# Fitting a nanobody to a Burkholderia acyl carrier protein

A binder to this site on the acyl carrier protein of Burkholderia faces two kinds of chemistry at once: greasy helical side chains that favor burial, and acidic ones that are costly to strip of water. Nothing here was made or assayed; all structures and binding outcomes are computed.

Target sequence: MTDTRAGEGMELAAILARVRDALVEFNDDADLAELGNEDSLSDTLESFTHFAFLMSLEEKFNLTIPDHEFTFSKMGTLAAIARVLSRYAKSGPDA

Starting nanobody: QVQLQESGGGLVQPGGSLRLSCAASGTIVSLNPMGWYRQAPGKERELVASIYVTGKTLYAESVEGRFTISRDNVKNTLYLQMNSLKPEDTAMYYCRDLFGSSWGQGTQVTVSS

The predicted pose of the binder on its target:
């Protein structure tokens, strides 16, 4: 029996899907739809493009990622990005 | 529907300058993250400069200090000022909403002696 937390997997999965769709749109590359959730983005994106994508996500999700999270090591996969976004989306803009 | 019309390209010697323009409709350049991309023959399109709703700008290392992205919100137009041009800047240049689904026709920049 695997442990599951109610609602958390669904929210994270939805954020992950949005991040994946955003990457496909940002890079205009349908092949990126097949990128694995834990695949390194540094194998696919140059550093500048990776950073530009992360900045674009702040505007797309209407949130601010703290500087200490805004690194390639912490936001280097689709799954890692989604986990970071889920932490800061919970605080809401007017909290 | 988004329409983008790039212009201002041409043939220029190394060290020269060009100013590219991108007339946009169906998107508002001050309300969306926008960028300039380029595609050299046989290569993939690459983002070279972006401007965000906040006005913050980013540049690829290969063009930083030489290129400047800007916008005119009244004319709904995006610009790329390109100085100190090098042969490796030769490419078709495109502007785009960073999350848009549409590409314009592009404008050719050719840098050769």
């Amino acid at each position: 029996m695997t442990d599951t937390r109610a609602g958390e997997g669904m929210e994270l999965a939805a954020i992950l899907a949005r991040v994946r769709d955003a990457l496909v749109e940002f890079n205009d590359d349908a092949d990126l739809a097949e990128l694995g959730n834990e695949d390194s983005l540094s194998d696919t994106l140059e550093s500048f493009t990776h950073f530009a994508f992360l900045m674009s996500l702040e505007e797309k999700f209407n949130l601010t990622i703290p500087d200490h999270e805004f690194t390639f090591s912490k936001m280097g996969t689709l799954a890692a990005i989604a986990r970071v976004l889920s932490r800061y989306a919970k605080s809401g803009p007017d909290a | 529907q988004v329409q983008l019309q790039e212009s201002g390209g041409g043939l220029v010697q190394p060290g020269g300058s060009l100013r590219l323009s991108c007339a946009a409709s169906g998107t508002i350049v001050s309300l969306n993250p926008m960028g300039w991309y380029r595609q050299a023959p046989g290569k993939e399109r690459e983002l070279v400069a972006s401007i965000y709703v906040t006005g913050k700008t980013l540049y690829a290392e290969s063009v930083e200090g030489r290129f400047t992205i800007s916008r005119d919100n009244v004319k709904n137009t995006l610009y790329l000022q390109m100085n100190s041009l090098k042969p490796e800047d030769t490419a078709m240049y495109y502007c785009r909403d960073l999350f848009g689904s549409s590409w314009g026709q592009g404008t050719q920049v050719t840098v050769s002696s």

Numbering runs sequentially along each chain, without an antibody scheme. All changes are in the binder, and each mutant is compared with the template, the best design so far. CDR1, CDR2 and CDR3 are the nanobody's variable loops.

## Y to W at position 52, R to N at position 96

What is the expected effect of these changes on binding?

Prediction: Much weaker binding, with no reliable pose. In the template, CDR2's Y52 hydrogen-bonds to the backbone of target A52 and lies against target M55, S56 and E59. CDR3's R96 bonds to the backbone of target E25 and F26. Tryptophan may be too bulky, or asparagine too short.

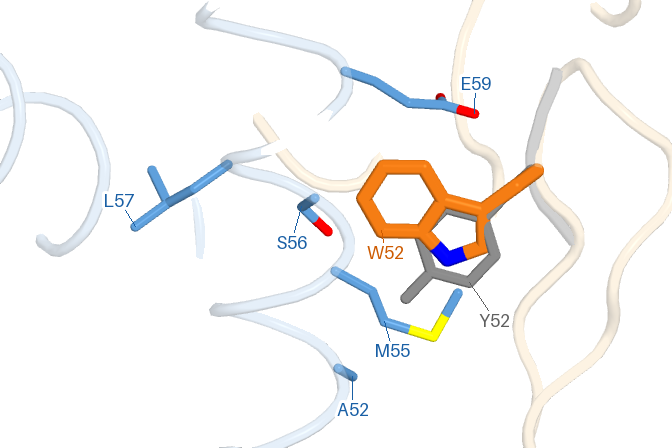
Y to W at position 52, overlaid on the template's pose near target A52, M55, S56 and E59, with the old side chain gray, the new orange and the target blue. Throughout, dashed lines are the polar contacts of just the one model drawn; some don't hold up in repeat predictions, and the text doesn't count them.

## Y to L at position 59

Suppose this change were introduced. What would happen to binding?

Prediction: Probably little change. Either side chain at this CDR2 position only grazes target F48, so the aromatic ring seems to add little. The template stays.

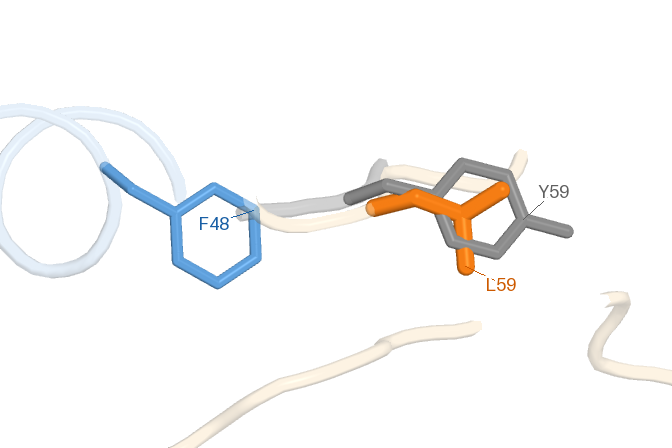
Y to L at position 59, beside target F48.

## I to T at position 28, Y to E at position 59

Gain, loss, or wash?

Prediction: A large gain, and this mutant becomes the template. Position 28, in CDR1, has no lasting target contact before or after, and position 59 still just brushes target F48. Both become more polar, but the contacts neither explain the gain nor show which is responsible.

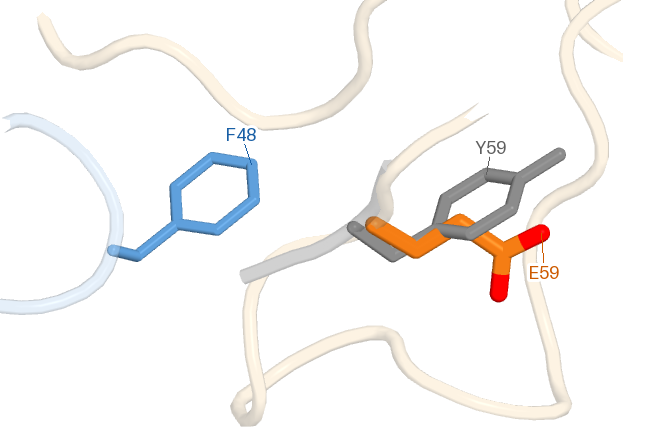
Y to E at position 59, beside target F48.

## Y to Q at position 52, F to H at position 99

Do these changes leave binding intact?

Prediction: No, they badly impair it, and no dependable pose emerges. CDR3's F99 had rested against target A22, F26, S56 and K60. Histidine is more polar there, while glutamine removes the ring lying on target M55. Either could cost nonpolar burial.

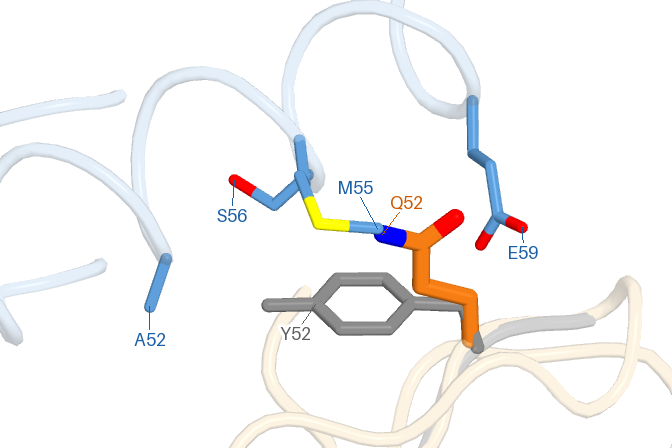
Y to Q at position 52, overlaid on the template's pose near target A52, M55, S56 and E59.

## S to D at position 50

How is this change expected to affect binding?

Prediction: It greatly diminishes binding, leaving the pose uncertain. CDR2's S50 lightly touches target A52. Aspartate probably puts a charge against a nonpolar surface with nothing to compensate it.

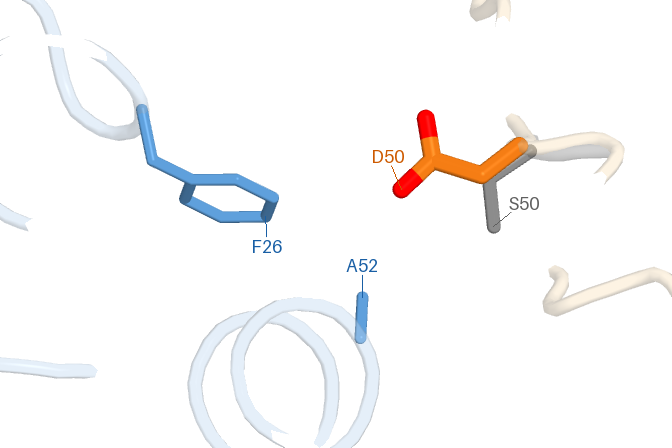
S to D at position 50, overlaid on the template's pose near target F26 and A52.

## L to M at position 58

If this change were made, what would happen to binding?

Prediction: It would probably weaken sharply. Both residues at this CDR2 position nestle against target F48, F51, A52 and M55, so no lost contact accounts for it. Branched leucine may fit the patch more snugly than flexible methionine.

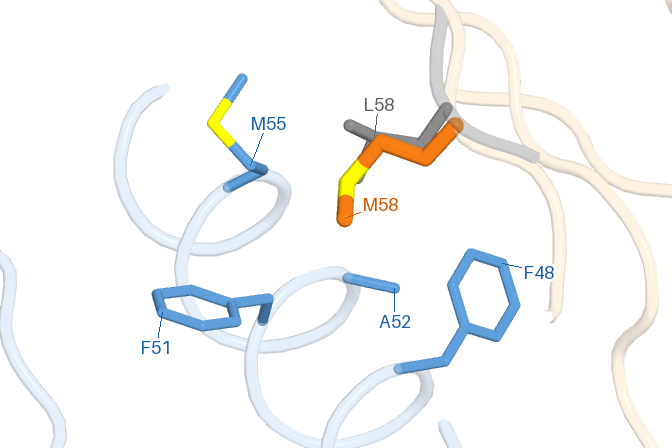
L to M at position 58, against target F48, F51, A52 and M55.

## E to L at position 59

A quick check: gain, loss, or wash?

Prediction: A large loss. Position 59 still skims target F48. Elsewhere, binder R96 loses its backbone bond to target E25, while binder F99 gains contact with that residue. Since T28 remains, the binder's glutamate evidently matters, though its own contacts do not show why.

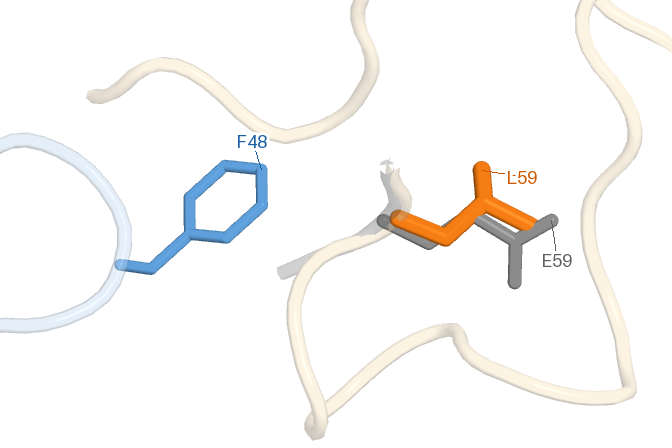
E to L at position 59, beside target F48.

## S to T at position 50

Does binding survive this change?

Prediction: Yes, and it improves. Threonine, like serine, touches target A52 only lightly. Its extra methyl may fill a little space or steady the strand, without aspartate's charge. T50 joins T28 and E59 in the template.

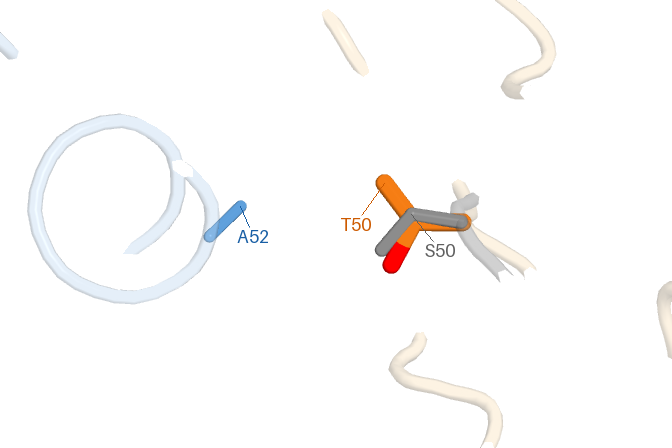
S to T at position 50, beside target A52.

## R to D at position 96, F to Y at position 99

What effect on binding is expected?

Prediction: A steep decline, with no credible pose. Aspartate cannot donate arginine's hydrogen bonds to the backbone of target E25 and F26, and it brings negative charge to an acidic region. Tyrosine adds a hydroxyl to a ring that had fitted among target A22, E25, F26, S56 and K60. Their shares cannot be separated.

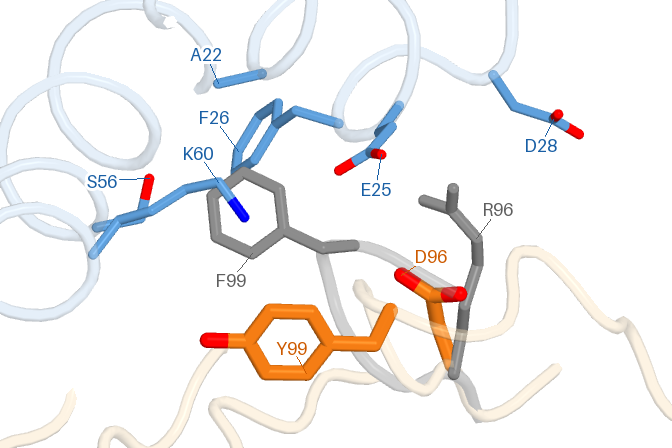
R to D at position 96 and F to Y at position 99, overlaid on the template's pose near target A22, E25, F26, D28, S56 and K60.

## G to S at position 100

Suppose the binder carried this change. How would binding fare?

Prediction: It would likely be far weaker. Both residues make only glancing contact with target E25, which leaves the result unexplained. CDR3 may need a backbone shape that glycine adopts most easily.

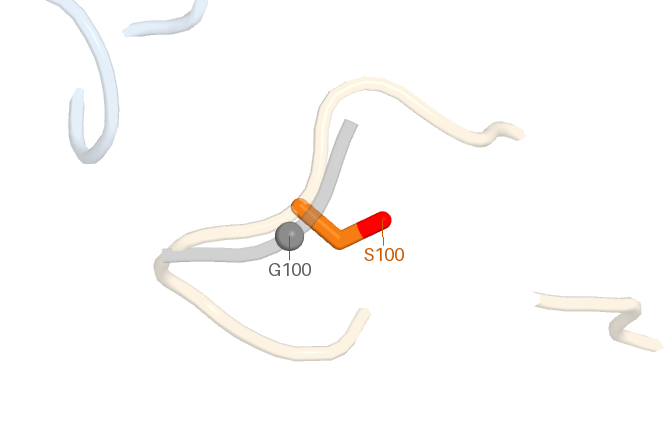
G to S at position 100, with no target residue near enough to draw.

## P to E at position 33

Is this a gain, a loss, or a wash?

Prediction: A heavy loss, with no settled pose. CDR1's P33 sits at the edge of contact with target E59. Glutamate could repel that acid, and removing proline may also loosen the loop.

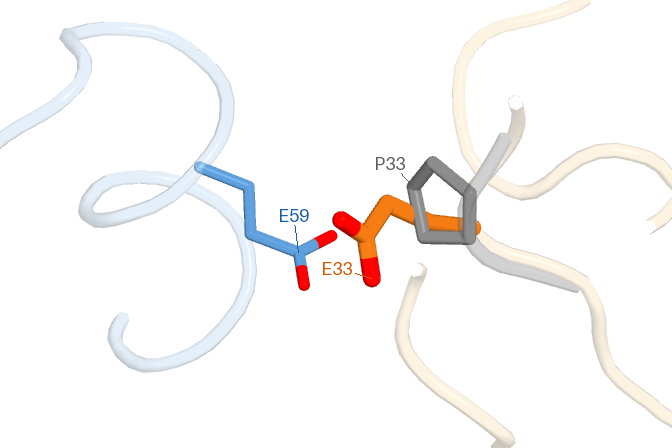
P to E at position 33, overlaid on the template's pose near target E59.

## K to R at position 56, E to R at position 59

Does this pair leave binding intact?

Prediction: No, binding suffers greatly and the pose becomes unreliable. CDR2's K56 had lain against target M55, and arginine keeps its charge but alters its shape. Reversing the charge at position 59, beside target F48, is a plausible culprit given the earlier loss with leucine, but is not isolated here.

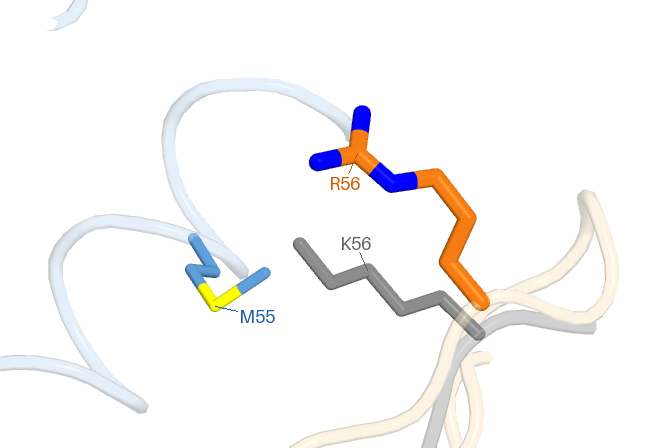
K to R at position 56, beside target M55.

## T to N at position 54, F to R at position 99

What should these changes do to binding?

Prediction: Diminish it severely, with no trustworthy pose. CDR2's T54 had bonded through its backbone to target E59, and asparagine might reshape that turn. Arginine replaces F99's ring with a positive charge, which may sit poorly between target F26 and K60.

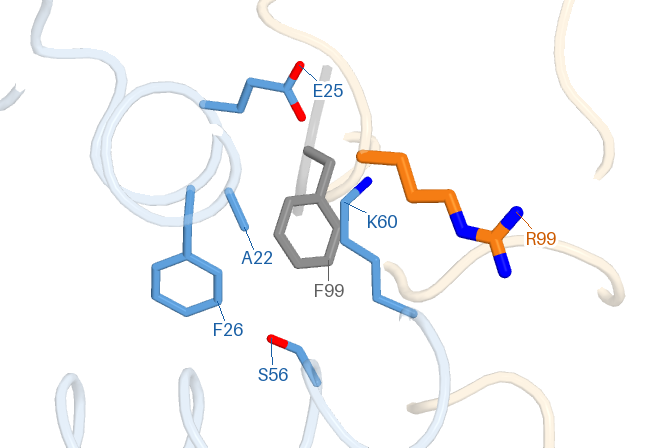
F to R at position 99, overlaid on the template's pose near target A22, E25, F26, S56 and K60.

## Y to D at position 52, L to I at position 98

Were both introduced, what would happen to binding?

Prediction: It would probably weaken drastically, and no clear pose is found. Aspartate gives up the ring on target M55 and places an acid near target E59. Isoleucine moves the branch point of a CDR3 side chain that had leaned on target F26. The first looks harsher, but either may contribute.

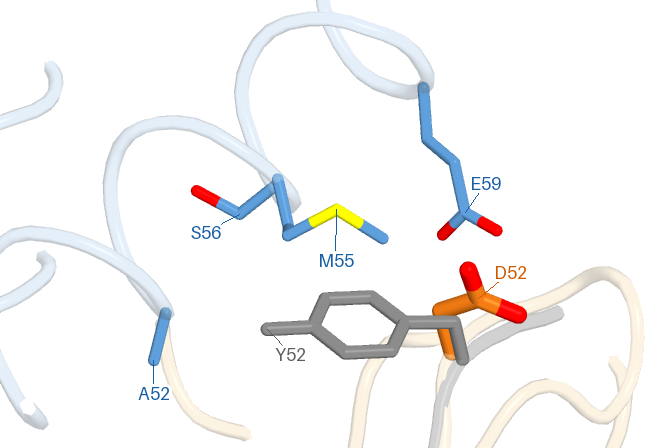
Y to D at position 52, overlaid on the template's pose near target A52, M55, S56 and E59.

## L to Y at position 58, F to A at position 99

Gain, loss, or wash for this pair?

Prediction: A major loss, without a convincing pose. Tyrosine may crowd leucine's place among target F48, F51, A52 and M55, while alanine leaves most of F99's space beside target F26 empty. Two nonpolar contacts are disturbed together.

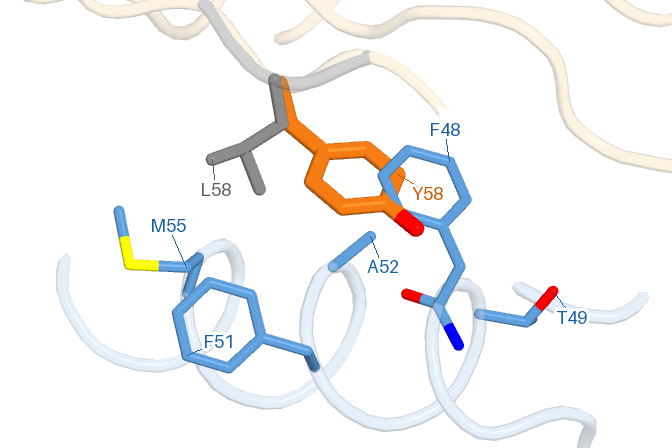
L to Y at position 58, overlaid on the template's pose near target F48, T49, F51, A52 and M55.

## L to I at position 98, G to R at position 100

Is binding preserved?

Prediction: No, it is strongly impaired. Isoleucine keeps the contact with target F26, but arginine loses glycine's faint touch on target E25 and finds no stable partner. The result fits a need for glycine, as with serine, though isoleucine may share the blame.

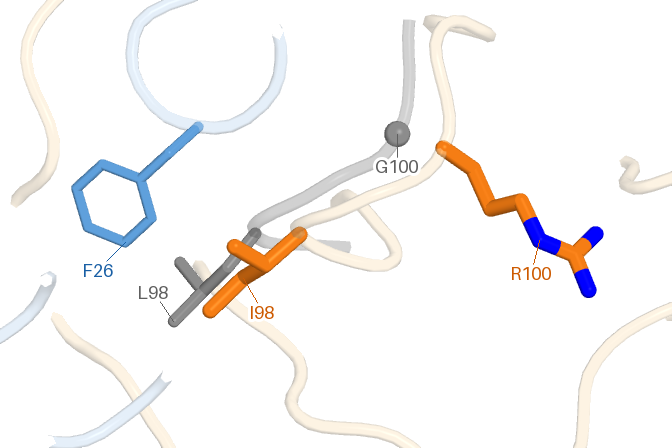
L to I at position 98 and G to R at position 100, with target F26.

## R to W at position 96

What is this change's expected effect on binding?

Prediction: Much diminished binding. Arginine's hydrogen bonds to the backbone of target E25 and F26 give way to marginal contact. This single change suggests that a long, positive hydrogen-bond donor suits the spot, consistent with the mutants carrying asparagine and aspartate.

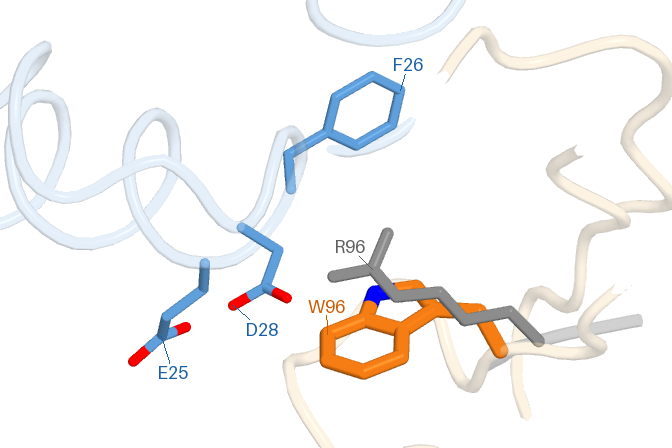
R to W at position 96, near target E25, F26 and D28.

## Y to N at position 52, V to G at position 53

Suppose both were made. What would become of binding?

Prediction: It would probably fall a long way. Asparagine keeps only the contact with target E59, losing A52, M55 and S56. In CDR2, glycine retains valine's backbone bond to target E59 but not its packing, and binder T54's bond disappears. Binder P33 gains contact with target S56 and E59, and binder F99 with target F53, apparently without making up the deficit.

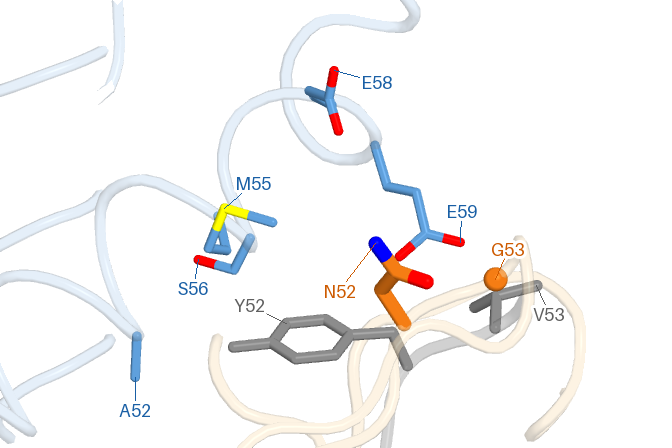
Y to N at position 52 and V to G at position 53, near target A52, M55, S56, E58 and E59.

## What this target wants from a binder

The best design carries I to T at position 28, S to T at position 50 and Y to E at position 59. It is predicted to bind far better than the start, with moderate confidence in the modelled interface.

Final nanobody: QVQLQESGGGLVQPGGSLRLSCAASGTTVSLNPMGWYRQAPGKERELVATIYVTGKTLEAESVEGRFTISRDNVKNTLYLQMNSLKPEDTAMYYCRDLFGSSWGQGTQVTVSS

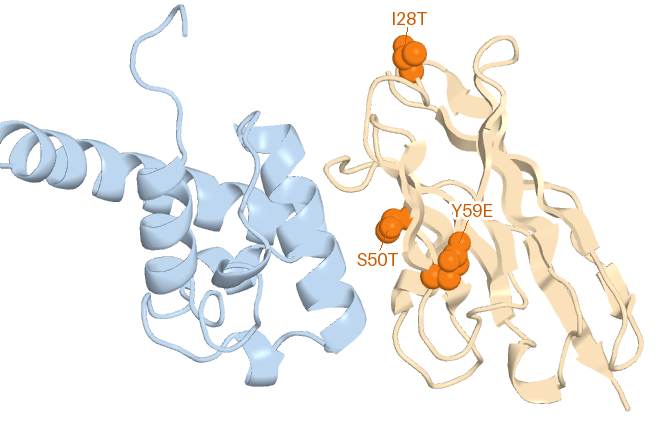
The final complex, with the target pale blue, the binder pale orange and side chains that differ from the start as orange spheres.

The predictions favor closely fitted nonpolar side chains. Binder L58, with framework L47 and A60, covers the patch around target F48, while binder L98 and F99 cover target F26. Binder Y52 supplies both a ring against target M55 and a hydrogen bond. Positions 52, 98 and 99 were changed only in pairs, so their individual requirements are less certain.

Polar contacts complete the interface. Binder R96 reaches the backbone of target E25 and F26, the backbones of binder V53 and T54 bond to target E59, and framework W103 bonds to target D28. At the margins, the predictions favor threonine at 50, glutamate at 59, proline at 33 and glycine at 100. Binder E46 remains near target E46, an untested like-charge pairing.

The predictions argue against acids at binder positions 33 and 50, against trading R96 for bulk, and against assuming that a similar residue, such as methionine for L58, will serve equally well.